The target was a class I SAM-dependent methyltransferase.

Target sequence: MPRINNQAFYEKAIKRYGCTARGLNWNSKYSQYLRFEMIHDLVGDALSSSKIVDAGCGFGDLYFFLKQRGSLPRCYVGYDLVDEAVFVAHKRTKQRIVKCDILNDVLEDADFYIASGSMNILNRFETFLFIRRCFEASRKGFVFNLLKGEDKEGHFNYFLPHEIEAYVNEFAYDVKIKDDYMEGDFTVLLLKEATE

Starting minibinder sequence: GLTRYERALKFLEFLALEADRHGYLKNFFKFVDLYMKIANKGEVSDEDVREIRRLMREFVEAAGLSEEEMYRKFEEYLEAQ

Modelled complex:
Amino acid sequence: MPRINNQAFYEKAIKRYGCTARGLNWNSKYSQYLRFEMIHDLVGDALSSSKIVDAGCGFGDLYFFLKQRGSLPRCYVGYDLVDEAVFVAHKRTKQRIVKCDILNDVLEDADFYIASGSMNILNRFETFLFIRRCFEASRKGFVFNLLKGEDKEGHFNYFLPHEIEAYVNEFAYDVKIKDDYMEGDFTVLLLKEATE
Amino acid sequence: GLTRYERALKFLEFLALEADRHGYLKNFFKFVDLYMKIANKGEVSDEDVREIRRLMREFVEAAGLSEEEMYRKFEEYLEAQ
Repeated sequence: MPRINNQAFYEKAIKRYGCTARGLNWNSKYSQYLRFEMIHDLVGDALSSSKIVDAGCGFGDLYFFLKQRGSLPRCYVGYDLVDEAVFVAHKRTKQRIVKCDILNDVLEDADFYIASGSMNILNRFETFLFIRRCFEASRKGFVFNLLKGEDKEGHFNYFLPHEIEAYVNEFAYDVKIKDDYMEGDFTVLLLKEATE
Repeated sequence: GLTRYERALKFLEFLALEADRHGYLKNFFKFVDLYMKIANKGEVSDEDVREIRRLMREFVEAAGLSEEEMYRKFEEYLEAQ
């Protein structure tokens, strides 16, 4: 299955639901913030003392979500493959944003890697490779979300939580999952060590 | 063409996708793990090639497939890239 640009997906959704503020807010922004809430809840108090990499940071929305919550990490780094995203995220956040292909480039050390909405168009091999690479580069863990379901049609990659658990139990110290906040989505925290 | 290193990694990617498609999750994980080991080294050794073949043989035996079919499908996979 060929890769699909996330930007193209969002443009298609805008055409389908219109460009009204209500339409955009209901489908994309609401879902994005729910995912950020789950990430914030799962990492918890460790976030403020951590260096994080926002893997697939887009326009930097996670940074501003955390800032608004008074939960900024000690160090934020954004990674994205798309030149426009790197430019815009840097201008908006004033943080270090690096053009990076998570699957192929060298990944820097961080306490946590975070990926929200970054893996939905990857194939299954690429998804598990992304997970392994981000987890390996993390000192403490990797938190990410995936689309939940069995649907194999269309442009998106779906998983069931038990598939992820089976894979990650081979190498993660602990796994925490939230799957009750939104239909068709779940969030996973992989840990390298026990948390306090 | 592809270097020996690039071909080895592409073969492991293909084998992982085949194992996943047939529902052989244990084999899938072994292909991913070996992929990561080789990619982290940046090179492929003769020992690595032997391990790839051993893991492929384990998978095809479990799934009731043949090595010849795997090599043929791999060539098709490369052509579709």

All structures and changes in binding described here were computed, and none was measured.

The first variant carried D20Q in binder helix 1, where Asp20 had rested against target Arg124 and formed a salt bridge with it. Following this change, predicted binding was greatly reduced, and the starting design remained the baseline. Gln20 still touched Arg124, but the salt bridge was gone and the binder shifted. A neutral amide was probably a poorer partner for the arginine than a carboxylate.

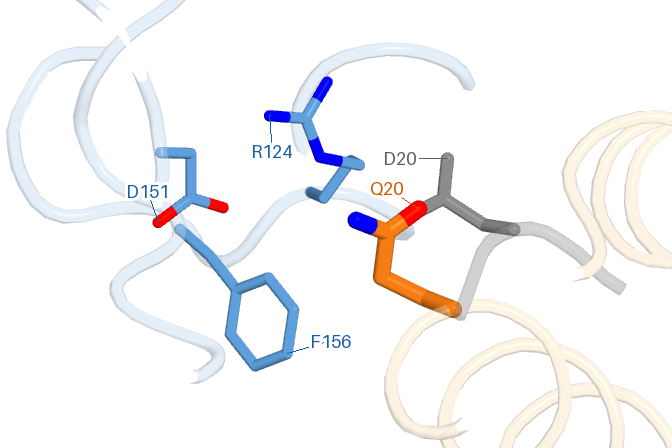
D20Q near target Arg124, Asp151 and Phe156, with the old side chain in gray, the new one in orange and target residues in blue. The close-ups each come from a single predicted structure, whose polar contacts are dashed; only those that persist from model to model count as bonds in the text.

A16V enlarged a helix 1 alanine that lay against target Phe125. It was predicted to impair binding severely and was not kept. No reliable pose emerged, so the new contacts were unknown. The branched valine may have needed more room than the phenyl ring allowed.

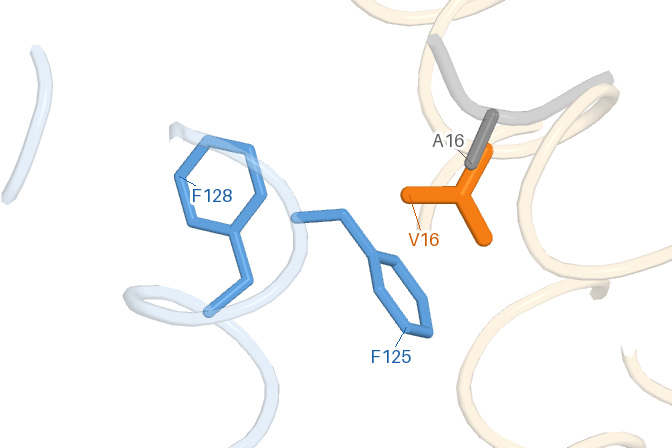
A16V beside target Phe125 and Phe128.

F29Y added a hydroxyl to a helix 2 ring that contacted target Ala166, Tyr167 and Glu170. The prediction: essentially no change in binding, so the baseline stood. Tyr29 met target Phe128, Ala166 and Tyr167 and formed a hydrogen bond to the backbone of Glu163. That bond may only have repaid the cost of stripping water from the hydroxyl.

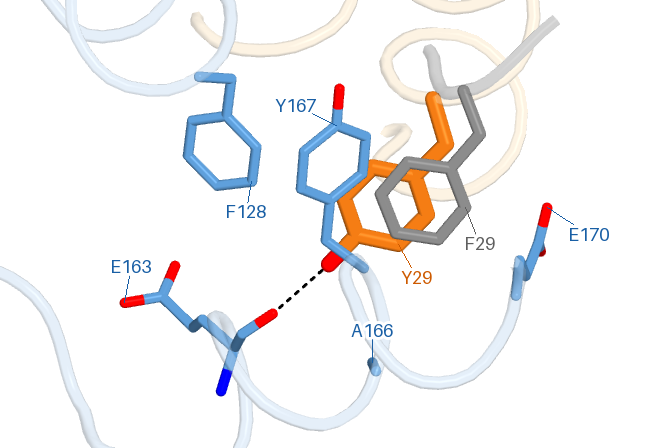
F29Y among target Phe128, Glu163, Ala166, Tyr167 and Glu170.

L25M/F29P/N40R altered helix 2, where Leu25 had grazed target Ala166, Phe29 had covered Ala166, Tyr167 and Glu170, and Asn40 had just reached Glu136. Under these changes, the modelled interface became stronger, and the variant became the baseline. Met25 had no lasting contact, Pro29 lay against target Tyr167 and Glu170, and Arg40 formed a salt bridge with Glu136. The binder also shifted, giving its Glu13 a hydrogen bond to target Asn123 and its Val32 a contact with Leu129, while bringing its Asp20 near the like-charged Glu163. The new salt bridge or the altered seating may have helped, but no single change could be credited.

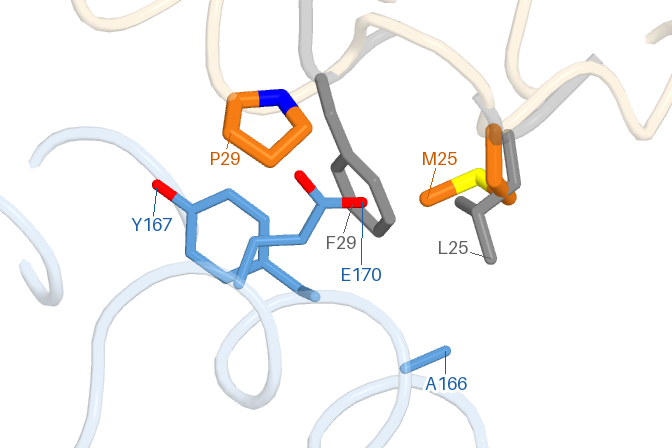
F29P and L25M near target Ala166, Tyr167 and Glu170.

E6V replaced a helix 1 glutamate that touched target Met1. According to the prediction, this variant bound about as well as the baseline, which was retained. Val6 made no persistent contact, binder Glu13 lost its hydrogen bond to target Asn123, and binder Arg40 approached target Arg133. The contact with the target's N terminus seemed to contribute little.

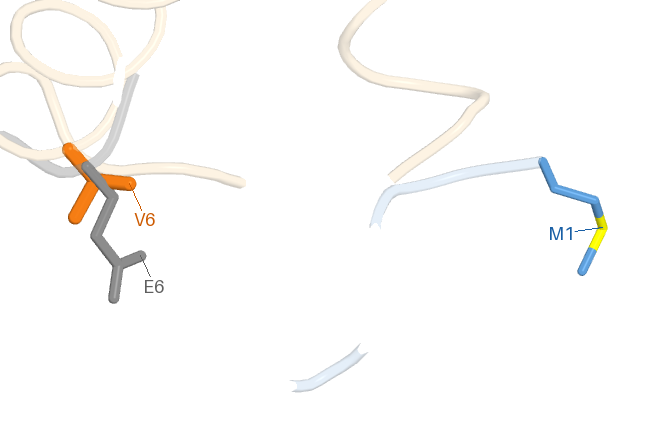
E6V beside target Met1.

L17W/D33Q/M36Q involved both helices. Binder Leu17 had contacted target Arg124 and Phe125, Asp33 had paired with Arg132, and Met36 had lain across Leu129, Arg132 and Arg133. Following these changes, computed binding fell sharply, and the variant was dropped. The binder could not be placed with confidence. Crowding by tryptophan, loss of the salt bridge and a more polar residue 36 were all plausible causes.

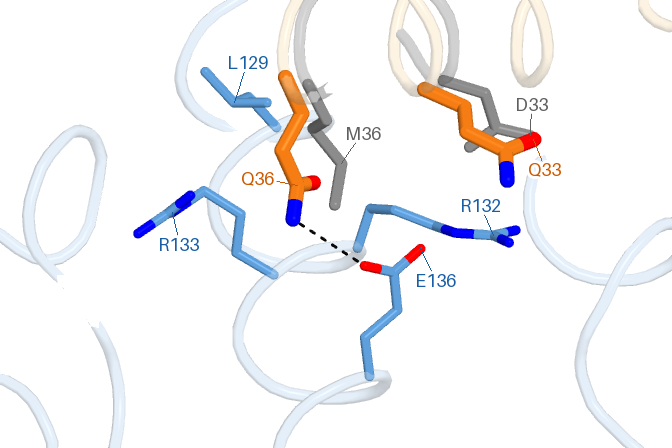
M36Q and D33Q with target Leu129, Arg132, Arg133 and Glu136.

D20P/P29I/Y35Q replaced the aspartate paired with target Arg124, the proline against Tyr167 and Glu170, and the helix 2 tyrosine against Phe125 and Leu129. The combination was predicted to weaken binding greatly and was not carried forward. It gave no dependable structure of the complex. Proline could have distorted helix 1 while removing a charge, and glutamine lacked the tyrosine's ring, but the effects could not be separated.

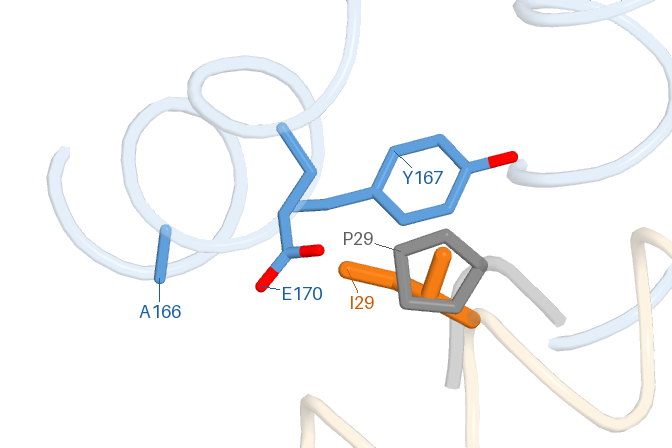
P29I near target Ala166, Tyr167 and Glu170, with the variant laid onto the earlier design's pose.

Y35I changed only the binder tyrosine that contacted target Phe125 and Leu129. The computed result: a much worse binder, leaving the baseline in place. Its position on the target was uncertain. Since isoleucine is also hydrophobic, the site probably depended on the reach and flat surface of the aromatic side chain.

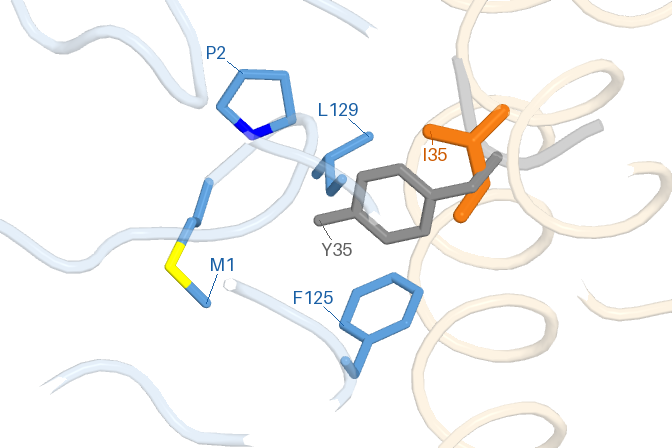
Y35I with target Met1, Pro2, Phe125 and Leu129.

M36F replaced the helix 2 methionine lying across target Leu129, Arg132 and Arg133. With this change, the predicted interface grew stronger, and the variant became the baseline. Phe36 contacted target Arg132, Arg133 and Glu136. The pose shifted so that binder Phe28 reached target Arg124, and binder Glu13 and Asp20 moved clear of the acidic Glu126 and Glu163, although the hydrogen bond to target Asn123 was lost. A rigid ring may have fitted the hydrocarbon portions of the long charged side chains better than methionine did.

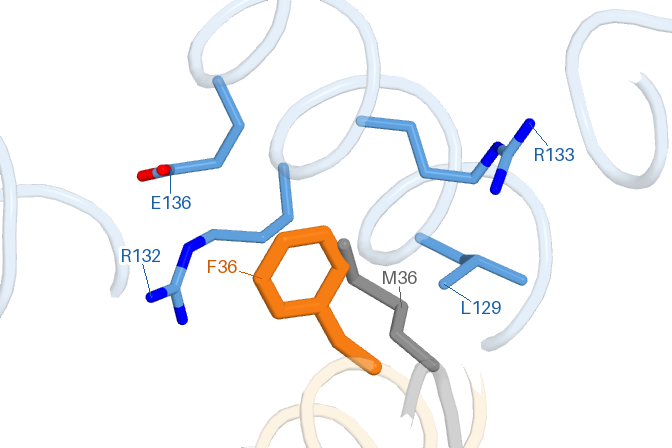
M36F among target Leu129, Arg132, Arg133 and Glu136.

M25L restored the original leucine in helix 2, where methionine had made no stable contact. The variant was predicted to bind better than the baseline and replaced it. Leu25 only brushed target Arg124, and binder Asp20 lost its salt bridge to that residue. The contacts did not explain the gain, though they suggested that this bridge was not indispensable in every setting.

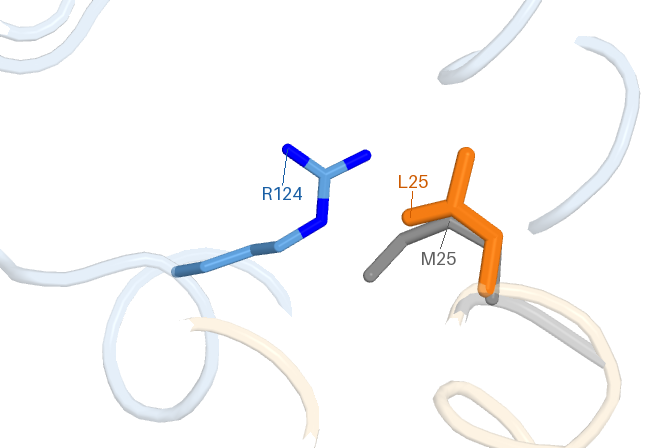
M25L beside target Arg124.

A16S added a hydroxyl to the helix 1 alanine facing target Phe125. Following this change, predicted binding was reduced, and alanine was kept. Ser16 still touched Phe125, and binder Leu25 settled against target Arg124. A polar group probably suited the aromatic surface less well than a methyl group. Together with A16V, this pointed to a position that needed to be both small and nonpolar.

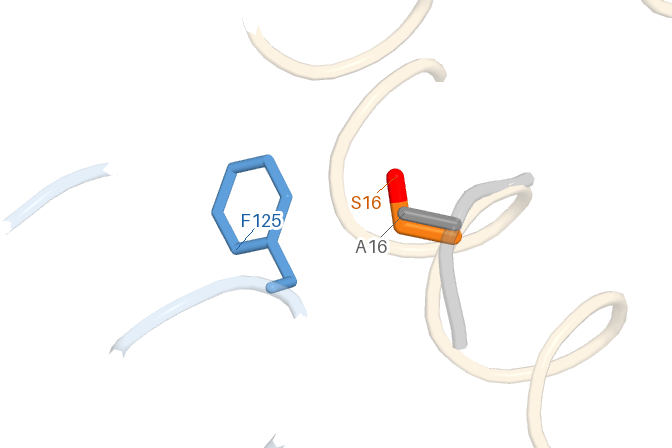
A16S beside target Phe125.

F28S/P29F changed adjacent helix 2 residues, of which Phe28 had contacted target Arg124, Phe125 and Phe128, and Pro29 only Tyr167. The pair was predicted to improve binding and was carried into the baseline. Ser28 had no regular contact, whereas the restored Phe29 lay against target Phe128, Ala166 and Tyr167. Binder Asp20 regained its salt bridge, Leu17 met target Phe125 and Leu25 met target Glu163, while Val32 left target Leu129. A ring at position 29 may have served this hydrophobic patch better than one at 28, although neither change was tested alone.

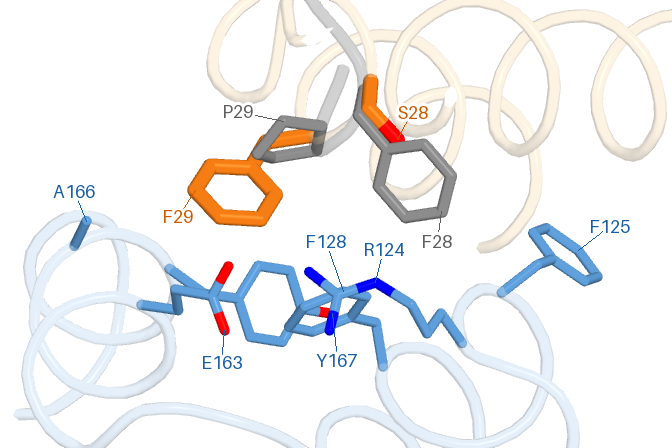
P29F and F28S with target Arg124, Phe125, Phe128, Glu163, Ala166 and Tyr167.

L25N/F29M/F36Q again altered helix 2. Leu25 had touched target Glu163, Phe29 had covered Phe128, Ala166 and Tyr167, and Phe36 had spanned Leu129, Arg132, Arg133 and Glu136. The prediction: a far worse binder, which was set aside. Asn25 skimmed target Ala166 and Tyr167, Met29 contacted Tyr167 and Phe171, and Gln36 touched Arg133 and hydrogen-bonded to Glu136. Binder Val32 also lost target Tyr167. The new hydrogen bond apparently could not make up for the lost nonpolar packing.

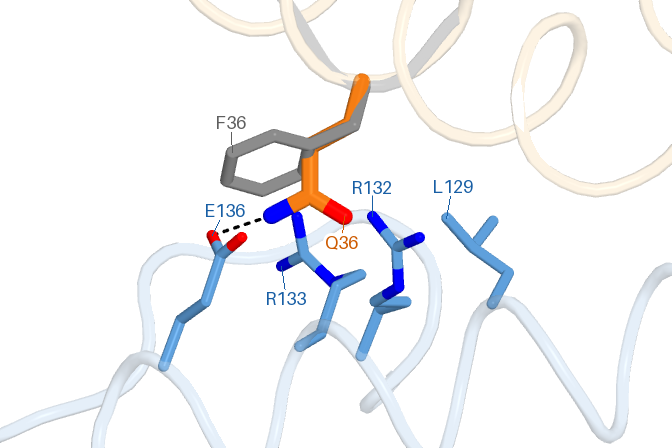
F36Q with target Leu129, Arg132, Arg133 and Glu136, the old binder laid onto the new pose.

D20S/F36M/R40E replaced the aspartate paired with target Arg124, the ring spanning Leu129, Arg132, Arg133 and Glu136, and an arginine that by now scarcely reached Glu136. Under these changes, the modelled interface became much weaker, and the baseline stood. Ser20 hydrogen-bonded to target Arg124, Met36 kept the ring's contacts except Glu136, and Glu40 placed a negative charge near that same glutamate. Charge repulsion, the missing salt bridge and reduced packing may all have contributed.

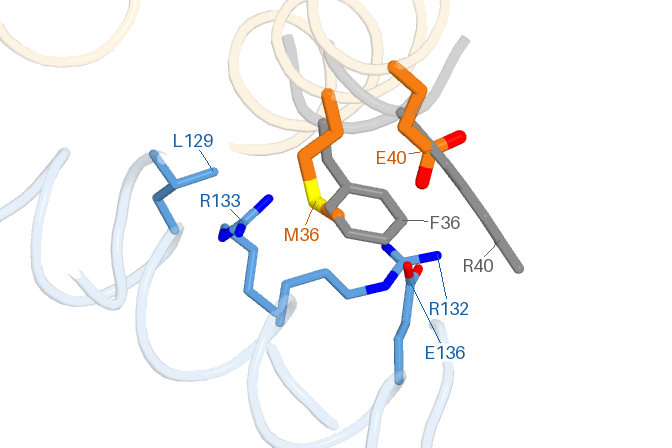
F36M and R40E near target Leu129, Arg132, Arg133 and Glu136.

D20S/F29Y/F36Q changed the binder's partner for target Arg124 along with the rings facing the patches around Tyr167 and Arg133. According to the prediction, the variant bound far worse than the baseline, and it was discarded. Ser20 again hydrogen-bonded to target Arg124, Tyr29 retained only Tyr167, and Gln36 touched Leu129 and hydrogen-bonded to Glu136. Binder Ala16 and Val32 parted from target Phe125 and Tyr167, respectively. F29Y alone had been neutral in the starting design, so the other changes were the likelier causes, although the background differed.

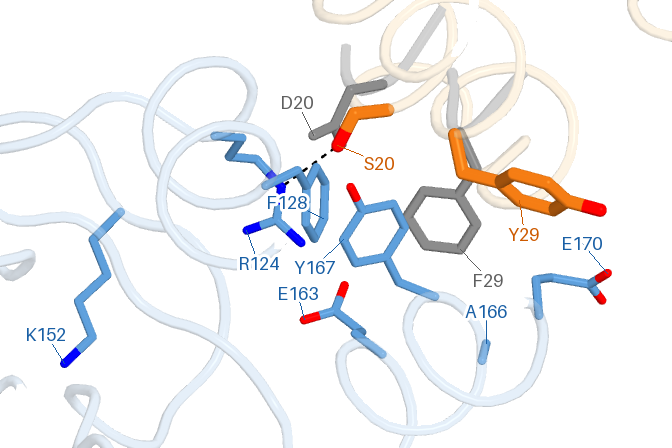
F29Y and D20S with target Arg124, Phe128, Lys152, Glu163, Ala166, Tyr167 and Glu170.

E13W/A16Q/D33R replaced the helix 1 glutamate and alanine against target Phe125, and the helix 2 aspartate paired with Arg132. Following these changes, expected binding was greatly reduced, and none was kept. No credible pose was obtained. The larger side chains may have crowded Phe125, and binder Arg33 would have faced a target residue of its own charge.

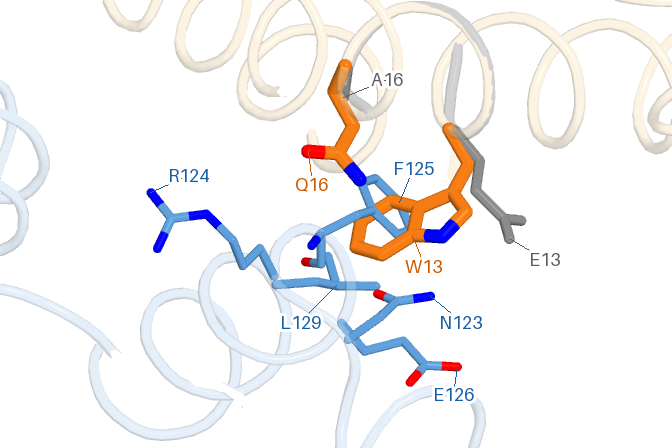
E13W and A16Q near target Asn123, Arg124, Phe125, Glu126 and Leu129, with the variant laid onto the earlier design's pose.

E13L changed only the helix 1 glutamate that lay against target Phe125. It was predicted to impair binding substantially, and the baseline was retained. The binder adopted a different pose, with Leu13 against target Asn104 and Arg133. Glutamate may have helped define the orientation by offering its methylene groups to Phe125 while keeping a polar tip, whereas leucine could have favored a competing placement.

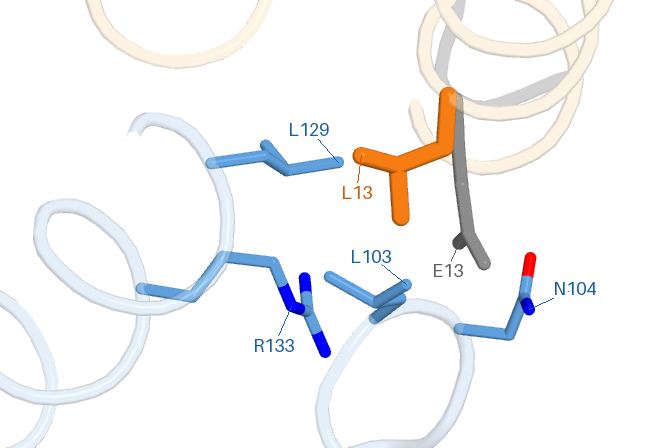
E13L with target Leu103, Asn104, Leu129 and Arg133, the old binder laid onto the new pose.

F36M returned methionine to the helix 2 position where phenylalanine contacted target Leu129, Arg132, Arg133 and Glu136. The computed result: a worse binder, so phenylalanine stayed. Met36 preserved those contacts apart from Glu136, and binder Leu17 gained one with target Asn123. This reversal agreed with the earlier M36F result and supported the inference that the broader ring covered this surface better.

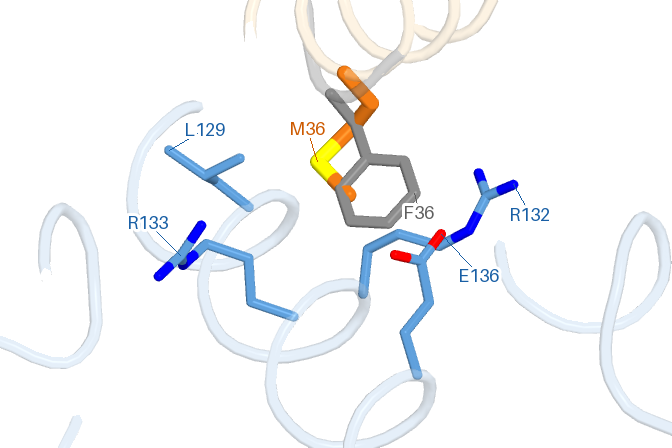
F36M among target Leu129, Arg132, Arg133 and Glu136.

The best design overall was the baseline established by F28S/P29F. Because positions 25 and 29 had reverted, it differed from the start only by F28S/M36F/N40R. It was predicted to bind far better than the starting design, with a confidently modelled interface.

Final sequence: GLTRYERALKFLEFLALEADRHGYLKNSFKFVDLYFKIARKGEVSDEDVREIRRLMREFVEAAGLSEEEMYRKFEEYLEAQ

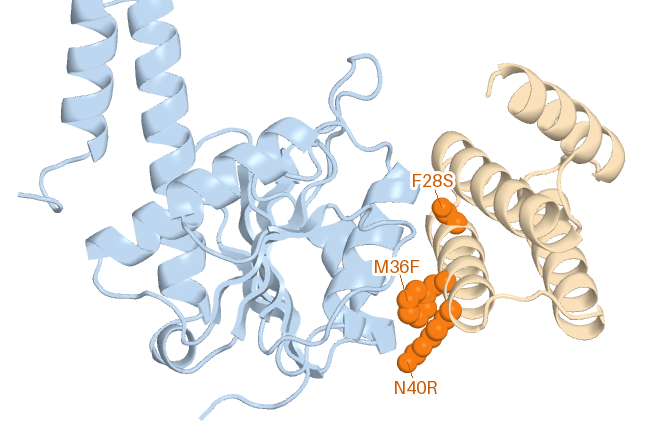
The final complex, with the target in pale blue, the binder in pale orange and the side chains changed by F28S/M36F/N40R as orange spheres.

The predictions favored a binder that surrounded target Phe125 with Glu13, Ala16 and Leu17 from helix 1 and Val32 and Tyr35 from helix 2. Binder position 16 was best small and nonpolar, position 13 preferred glutamate to leucine, and position 35 preferred tyrosine to isoleucine. Aromatic rings were also favored at binder position 36, across target Leu129, Arg132, Arg133 and Glu136, and, less certainly, at position 29, against target Phe128, Ala166 and Tyr167, with a small residue at binder position 28.

Around this core, the predictions favored binder aspartates at positions 20 and 33, opposite target Arg124 and Arg132, although Asp33 was never changed alone. Binder Arg40 ended with little contact, and its own value remained uncertain. The changes to avoid, on this computed evidence, were added bulk or polarity at position 16, leucine at 13, loss of the rings at 35 or 36 and neutralization of Asp20, and probably also like charges opposite target Arg132 or Glu136.